User: The target is 2-amino-4-hydroxy-6-hydroxymethyldihydropteridine pyrophosphokinase from Zetaproteobacteria.

Target sequence: MNEYLIALGGNLGDAPATLRRARTAIAALPDTSVTASSLLYRTPPIGPPGQPDYYNAVIAVTTALSPLSLLDALQAIENCHGRVRLEHWGARTLDLDIIAMGTQIIEQPRLIVPHPYMHCRQFVLRPLCDIQPQWHHPLLGKSATSLLATVEQDEGVALTMGEIW

Starting binder: MKKLVEKKISEEETEKVLKEFGVELDADFLVDILFKEYSKMGKNEIVLKLNGYVIKAKFDEGGRTYILIIYKKE

Here is the predicted structure of the unmutated complex.
Amino acid sequence: MNEYLIALGGNLGDAPATLRRARTAIAALPDTSVTASSLLYRTPPIGPPGQPDYYNAVIAVTTALSPLSLLDALQAIENCHGRVRLEHWGARTLDLDIIAMGTQIIEQPRLIVPHPYMHCRQFVLRPLCDIQPQWHHPLLGKSATSLLATVEQDEGVALTMGEIW
Amino acid sequence: MKKLVEKKISEEETEKVLKEFGVELDADFLVDILFKEYSKMGKNEIVLKLNGYVIKAKFDEGGRTYILIIYKKE
Repeated sequence: MNEYLIALGGNLGDAPATLRRARTAIAALPDTSVTASSLLYRTPPIGPPGQPDYYNAVIAVTTALSPLSLLDALQAIENCHGRVRLEHWGARTLDLDIIAMGTQIIEQPRLIVPHPYMHCRQFVLRPLCDIQPQWHHPLLGKSATSLLATVEQDEGVALTMGEIW
Repeated sequence: MKKLVEKKISEEETEKVLKEFGVELDADFLVDILFKEYSKMGKNEIVLKLNGYVIKAKFDEGGRTYILIIYKKE
């Protein structure tokens, strides 16, 4: 059994409902269990004006799936929910990202683990700290809590309150 | 560092350009990272380091095209 951290995000339609359905679909994968869920965080859009609020969460998953098999399964779930790329590189119905596989390092054309930009994203680090605050980044040698503190010091605190979902 | 790509392209052209210049990165993976930096983080000029590549992207106003520059570590 392999342990993964998966980030969920979206800002189109009823995004909280979409993220709940995605979590249920992940839990329904063969030999797969969702072992922890973060709170759900809402952030105002930073990019182009007029975008809806973004929602983000992180879940811990135990599964027999290999990293690429899990990636394929996650992409299939995204496609079932009408994955959309808008003209202005903007709104997404559902994004599912593999953030980590324990402390393993994977560098393949389709998959880089830990996610190469998780360490500078409050919308990943804040929910990650809900469920694994002591997760250690195998390349940076810092805990999830330490990474979050660094980003908050540099950018200001962007996420303050999460909701049960 | 060896420069492999410098082109002004649209999002849709990314896969073709990566393949044409022998860049061993999945286009959907690269585009997703660039999208999040451009749209969600409010950045018009982006530098990524991925799988031994250094990737620079400079988006035009409106995001319809971008200048993609890719170097490979030797």

All structures and binding changes here are computed predictions, not measurements.

Real talk, is mutating the binder's Asp32 to Tyr, Leu34 to Ala, Lys36 to Tyr and Lys49 to Phe bad news for predicted binding?

Model: Yes, predicted binding suffers, and the starting design remains the running best. In the binder's second helix, Asp32 and Lys36 originally form salt bridges with the target's Arg92 and Asp97. Tyrosines would remove both charge pairs, but this design has no reliable pose, and no single mutation can be blamed.

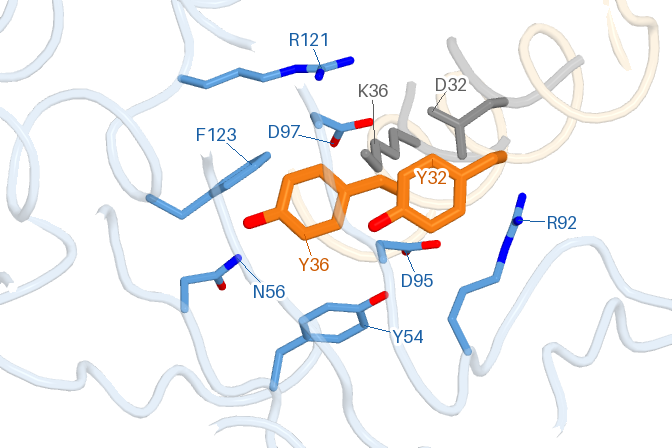
Asp32 to Tyr and Lys36 to Tyr, overlaid on the earlier pose near target Arg92 and Asp97, with old side chains gray, new ones orange and target residues blue. Dashes in these pictures mark polar contacts in a single prediction; the description keeps to bonds found in a majority of the models.

User: True or false: Lys49 to Glu alone would boost predicted affinity.

Model: False; it stays about level, so the mutation is dropped. Lys49, in the second strand, hydrogen-bonds through its backbone to the target's Tyr117, which Glu only grazes. Neither that bond nor the positive charge seems essential.

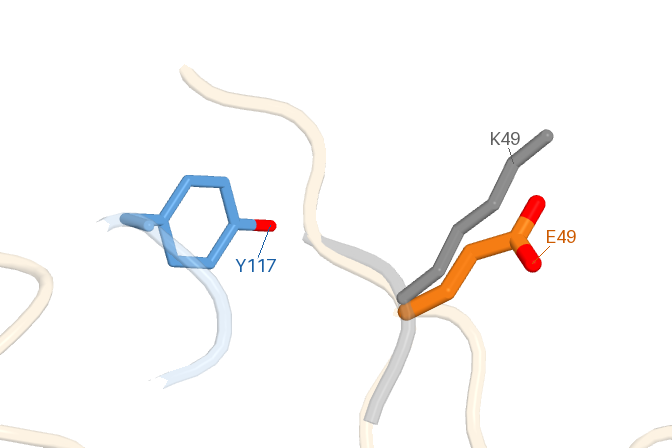
Lys49 to Glu beside target Tyr117.

User: Which way does predicted binding move with Phe35 to Tyr, Lys40 to Gln, Met41 to Gly and Asn51 to Arg?

Model: Sharply upward, making this the running best. In the second helix, Tyr35 keeps Phe's packing against the target's Trp89 and Arg92 and adds a hydrogen bond to the Gly90 backbone. Gln40 still lies against the target's Tyr54 and Phe123 but also bonds to Asn56. Met41 had little contact to lose.

At loop position 51, Arg trades Asn's contacts with the target's Gln108 and Ile112 for a salt bridge and backbone bond with Glu107. The added polar pairings plausibly help, though the four mutations share the credit.

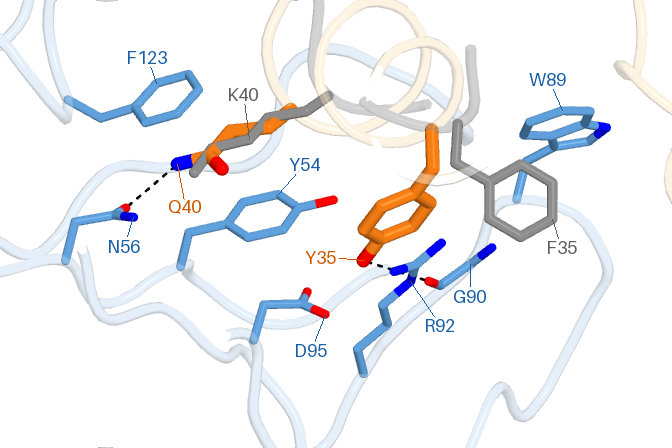
Phe35 to Tyr and Lys40 to Gln among target Tyr54, Asn56, Trp89, Gly90, Arg92 and Phe123.

User: Is predicted binding impaired by Ser39 to His?

Model: Not at all; it's enhanced, and His39 joins the running best. Ser, in the second helix, hydrogen-bonds to the backbones of the target's Gly47 and Trp89. His keeps the Gly47 bond, bonds to Gln51 and Gly90, and nestles against Pro48, Gln51, Trp89 and Gly90. Its polar ring probably fills space between two target loops that Ser leaves empty.

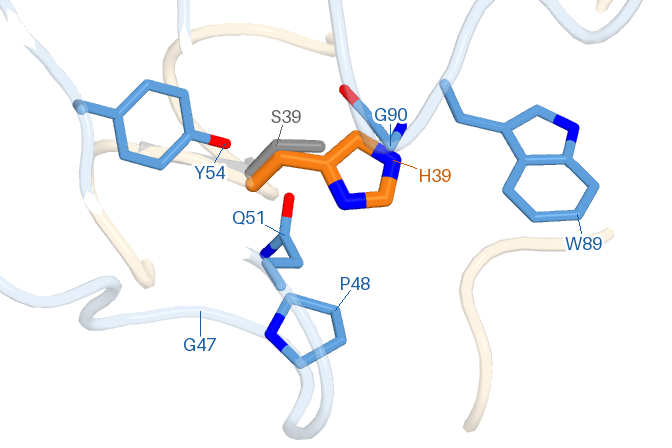
Ser39 to His among target Gly47, Pro48, Gln51, Trp89 and Gly90.

User: Would Glu11 to Ile be expected to hurt how this binder sticks?

Model: Yes, it's predicted to hurt badly, so Glu stays. From the first helix, Glu11 rests against the target's His88 and Trp89, while Ile reaches only Trp89. The binder's Lys36 also loses a salt bridge to target Asp95. A branched, nonpolar residue may suit this spot poorly, though these changes hardly explain so large a drop.

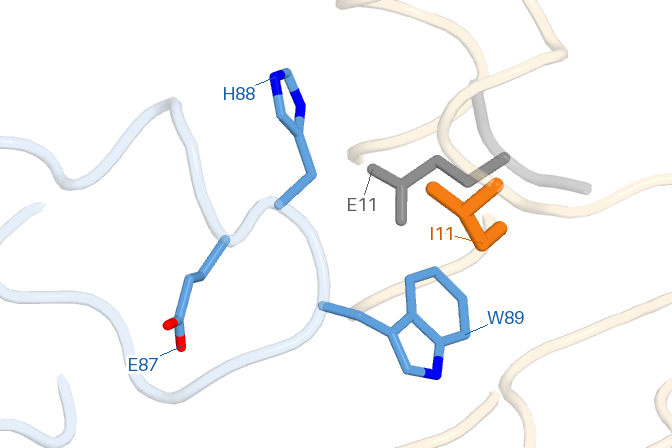
Glu11 to Ile near target Glu87, His88 and Trp89.

User: Does combining Lys8 to Glu, Glu11 to Ile, Asp26 to Glu and Gln40 to Arg compromise predicted binding relative to the running best?

Model: Yes, severely, and none is kept. Position 8 has no lasting contact either way. Glu26 retains the backbone bond to the target's Pro109, and Arg40 retains Gln's contacts while adding a bond to target Thr43. Ile11, now touching only target His88, is the likeliest cause, since it is damaging alone.

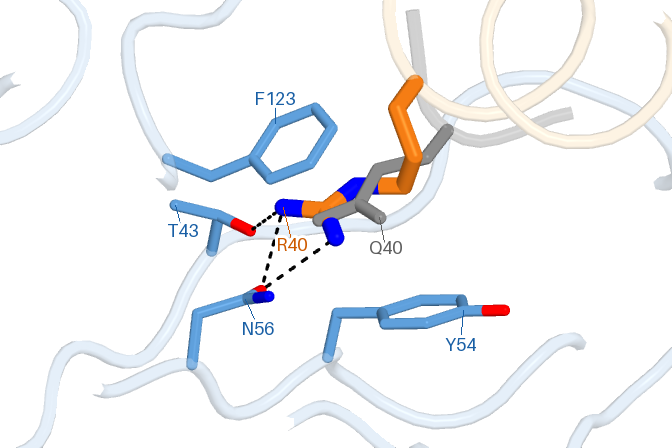
Gln40 to Arg with target Thr43, Tyr54, Asn56 and Phe123.

User: Real talk, is Phe29 to Ile bad news?

Model: No, good news: predicted binding rises, and Ile29 enters the running best. Early in the second helix, Phe leans on the target's Ile112 and Pro116, whereas Ile meets Arg110 and Ile112. The smaller hydrophobic side chain may fit more comfortably here, and the binder's Leu50 gains contact with target Glu107.

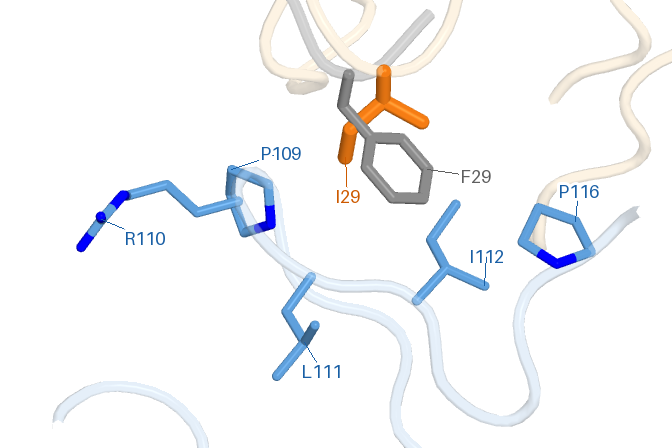
Phe29 to Ile near target Arg110, Ile112 and Pro116.

User: True or false: Glu12 to Asp would boost predicted affinity.

Model: False; it stays roughly level, and Glu remains. Both acids only brush the target's His88 from the first helix, so shortening the side chain probably costs little.

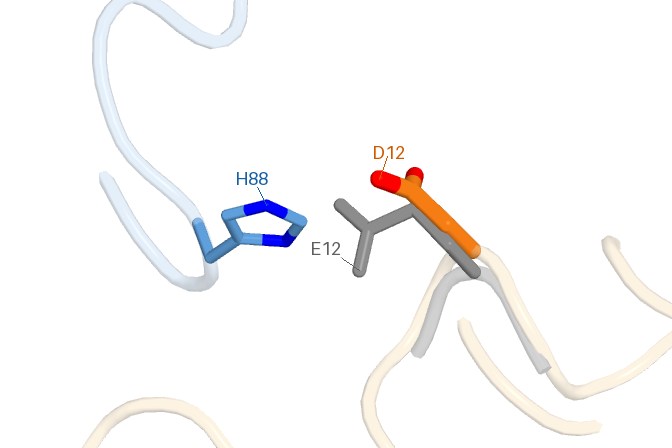
Glu12 to Asp beside target His88.

User: For Asp28 to Leu, what is the direction of any predicted change in binding?

Model: No real change, so Asp stays. This second-helix residue pairs with the target's Arg85 in the starting design, but in the running best it has no persistent partner, and Leu finds none either.

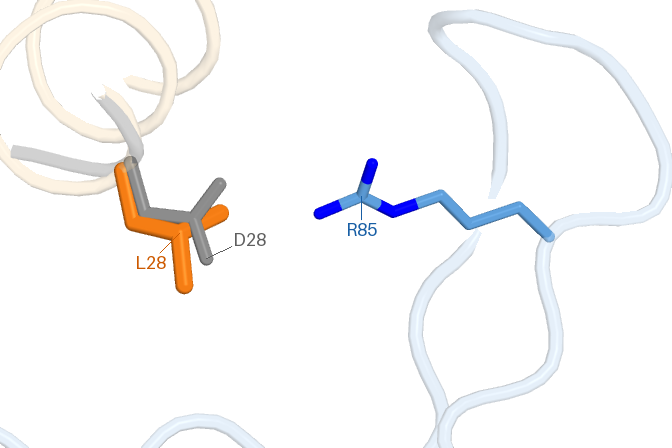
Asp28 to Leu near target Arg85.

User: Is predicted binding impaired by Gln40 to Leu?

Model: No, it's preserved, though Gln stays. Leu gives up the hydrogen bond to the target's Asn56 but still sits against Tyr54 and Phe123. Covering those aromatic rings may matter more than the bond, or hydrophobic contact may make up for its loss.

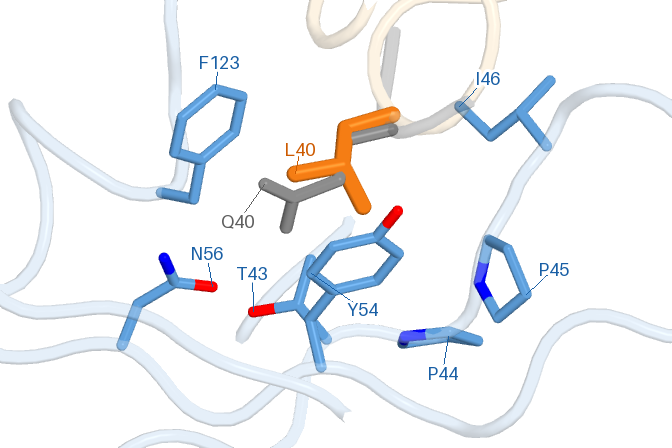
Gln40 to Leu with target Tyr54, Asn56 and Phe123.

User: Would Asp26 to Leu hurt how it sticks in the predictions?

Model: Yes, it's predicted to hurt a great deal, so Asp remains. Asp26, in the loop before the second helix, makes a backbone-to-backbone hydrogen bond with the target's Pro109. Leu has no stable contact, and the binder's Ile29 loses target Arg110. Since a backbone bond disappears, the polar side chain may help hold this loop in place.

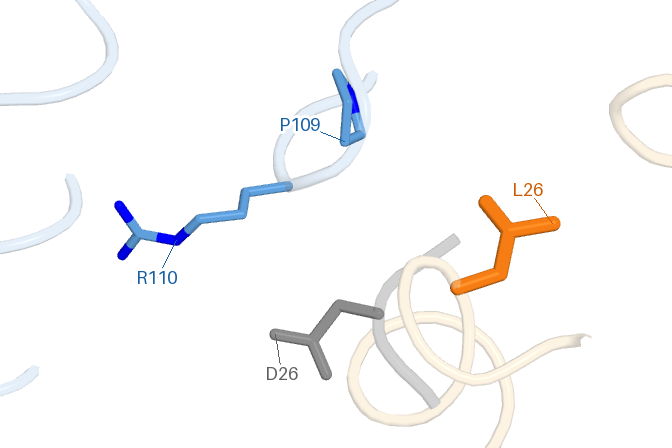
Asp26 to Leu beside target Pro109 and Arg110.

User: Do Glu11 to Ser, Leu25 to Trp, Gly42 to Tyr and Arg51 to Tyr together compromise predicted binding?

Model: Yes, heavily, and the running best stands. Ser11 hydrogen-bonds to the target's His88 but lacks the Arg85 salt bridge that Glu now makes. In the binder's loops, Trp25 only skims target Pro109, Tyr51 still contacts Glu107, and Tyr42 adds packing on Ile46, Glu155 and Ala158. The neighboring binder Lys43 loses its salt bridge to Glu155. Lost charge pairs may outweigh the added packing, but no mutation is isolated.

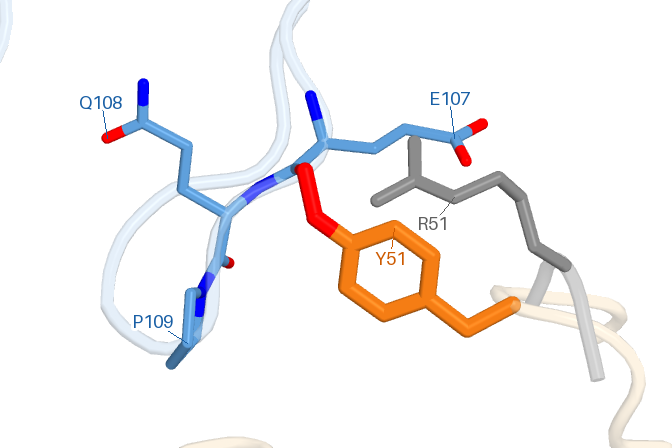
Arg51 to Tyr with target Glu107, Gln108 and Pro109.

User: Real talk, is Leu50 to His bad news?

Model: No, it's neutral news for predicted binding, and Leu stays. This second-strand position switches from touching the target's Glu107 to touching Ile112, apparently an even trade.

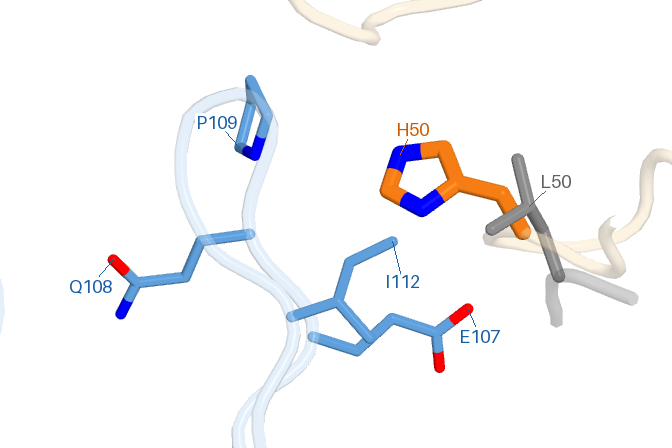
Leu50 to His near target Glu107 and Ile112.

User: True or false: Glu24 to Val would boost predicted affinity.

Model: False; it stays about level, so Glu remains. Val settles against the target's Pro109, which Glu only grazes, but this small hydrophobic contact from a loop seems to add little.

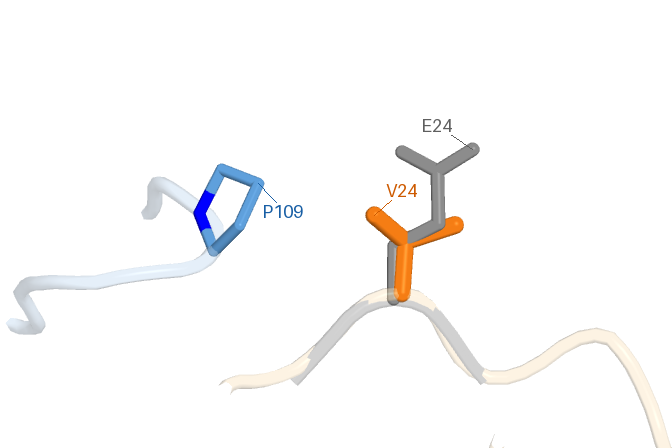
Glu24 to Val beside target Pro109.

User: Which way does predicted binding go with Glu24 to Asp, Glu37 to Asp, Gln40 to Asn and Leu48 to Ala?

Model: Steeply downward, and all are discarded. In the running best, second-helix Glu37 forms a salt bridge with the target's Arg121 and touches Tyr117, Gln40 reaches Asn56, and second-strand Leu48 rests on Pro116. Every mutation shortens a side chain, so lost reach is plausible, but without a trustworthy pose the new contacts are unknown.

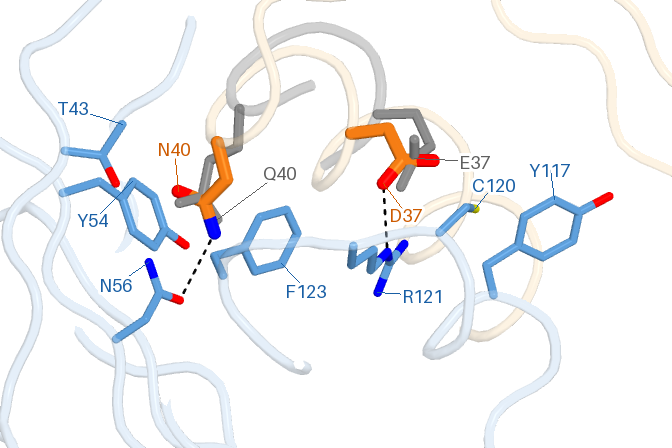
Gln40 to Asn and Glu37 to Asp, with target Tyr54, Asn56, Tyr117, Arg121 and Phe123.

User: Is predicted binding impaired by Lys43 to Ile?

Model: Yes, impaired, so Lys stays. From the loop after the second helix, Lys43 forms a salt bridge with the target's Glu155. Ile, shorter and uncharged, finds no lasting partner, which suggests that this charge pair contributes.

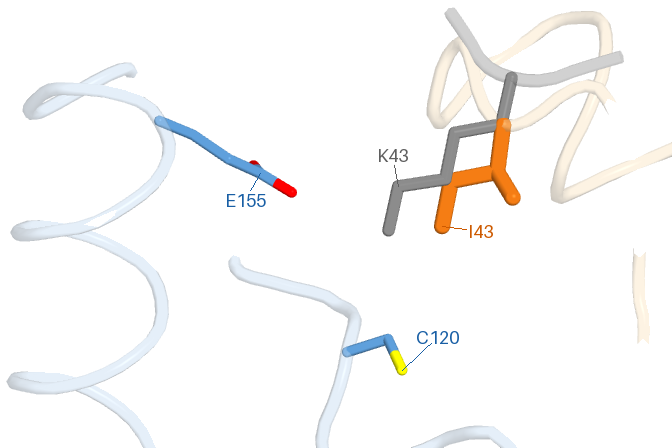
Lys43 to Ile near target Cys120 and Glu155.

User: Would Asp32 to Asn be expected to hurt how it sticks?

Model: No, likely no real effect, and Asp is retained. Its salt bridges to the target's Arg85 and Arg92 become hydrogen bonds to the same residues. A similarly shaped polar group seems sufficient, perhaps because the target's acidic Asp95 and Asp97 also lie nearby.

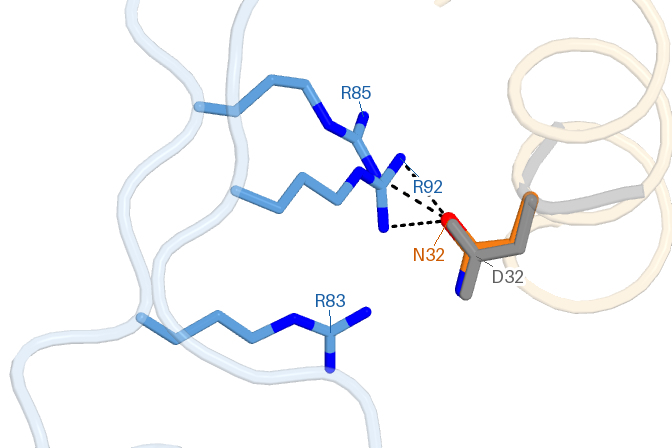
Asp32 to Asn with target Arg83, Arg85 and Arg92.

User: Does Leu34 to Phe compromise predicted binding relative to the running best?

Model: Yes, it does, so Leu stays. Leu34 packs against the target's Trp89 from the second helix, while Phe makes no consistent contact. The binder's Leu48, Leu50 and Arg51 also lose contacts, suggesting that the bulkier ring shifts the fit.

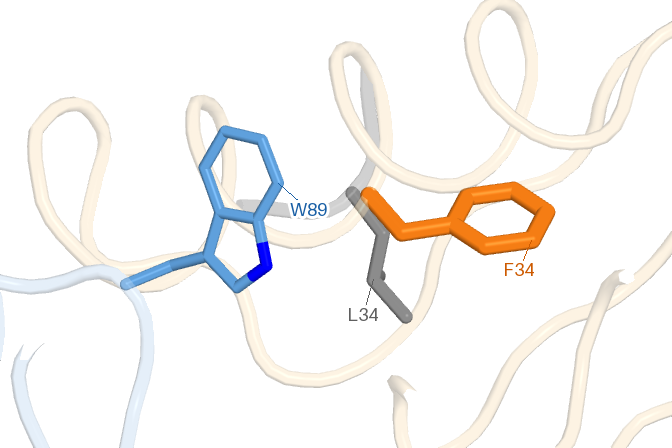
Leu34 to Phe beside target Trp89.

User: Which design is best overall, and what does this target want?

Model: The best carries Phe29 to Ile, Phe35 to Tyr, Ser39 to His, Lys40 to Gln, Met41 to Gly and Asn51 to Arg. It has a confidently modelled interface and far better predicted binding than the start.

Final binder: MKKLVEKKISEEETEKVLKEFGVELDADILVDILYKEYHQGGKNEIVLKLRGYVIKAKFDEGGRTYILIIYKKE

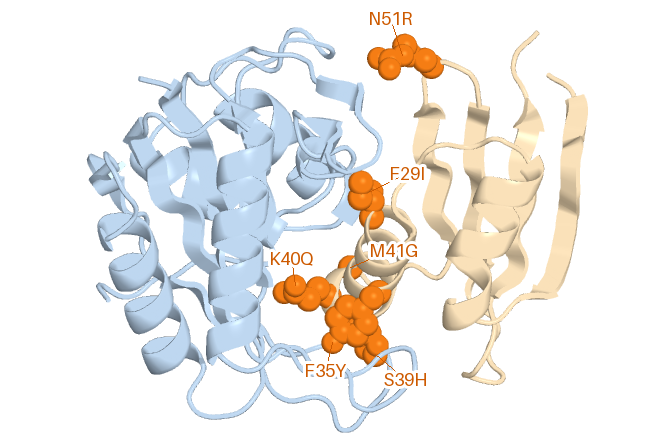
The whole final complex, with the target pale blue, the binder pale orange and side chains that differ from the start as orange spheres.

The predictions favor an interface carried by the binder's second helix. Leu34, Tyr35 and His39 gather around the target's Trp89, with the two polar rings also bonding to its loop backbone. Position 29 prefers Ile to Phe against target Arg110 and Ile112, while position 40 accepts Gln or Leu against Tyr54 and Phe123.

Charges are complementary: binder Lys36 meets target Asp95 and Asp97, binder Glu37 meets Arg121, and binder Lys43 meets Glu155, though only the last is tested alone. Position 32 accepts Asp or Asn facing the target's arginines.

The predictions also favor keeping the binder's Glu11 near target Arg85 and His88, and its Asp26 beside Pro109. They argue against aliphatic replacements at 11, 26 and 43, extra bulk at 34, and shortening several interface side chains at once.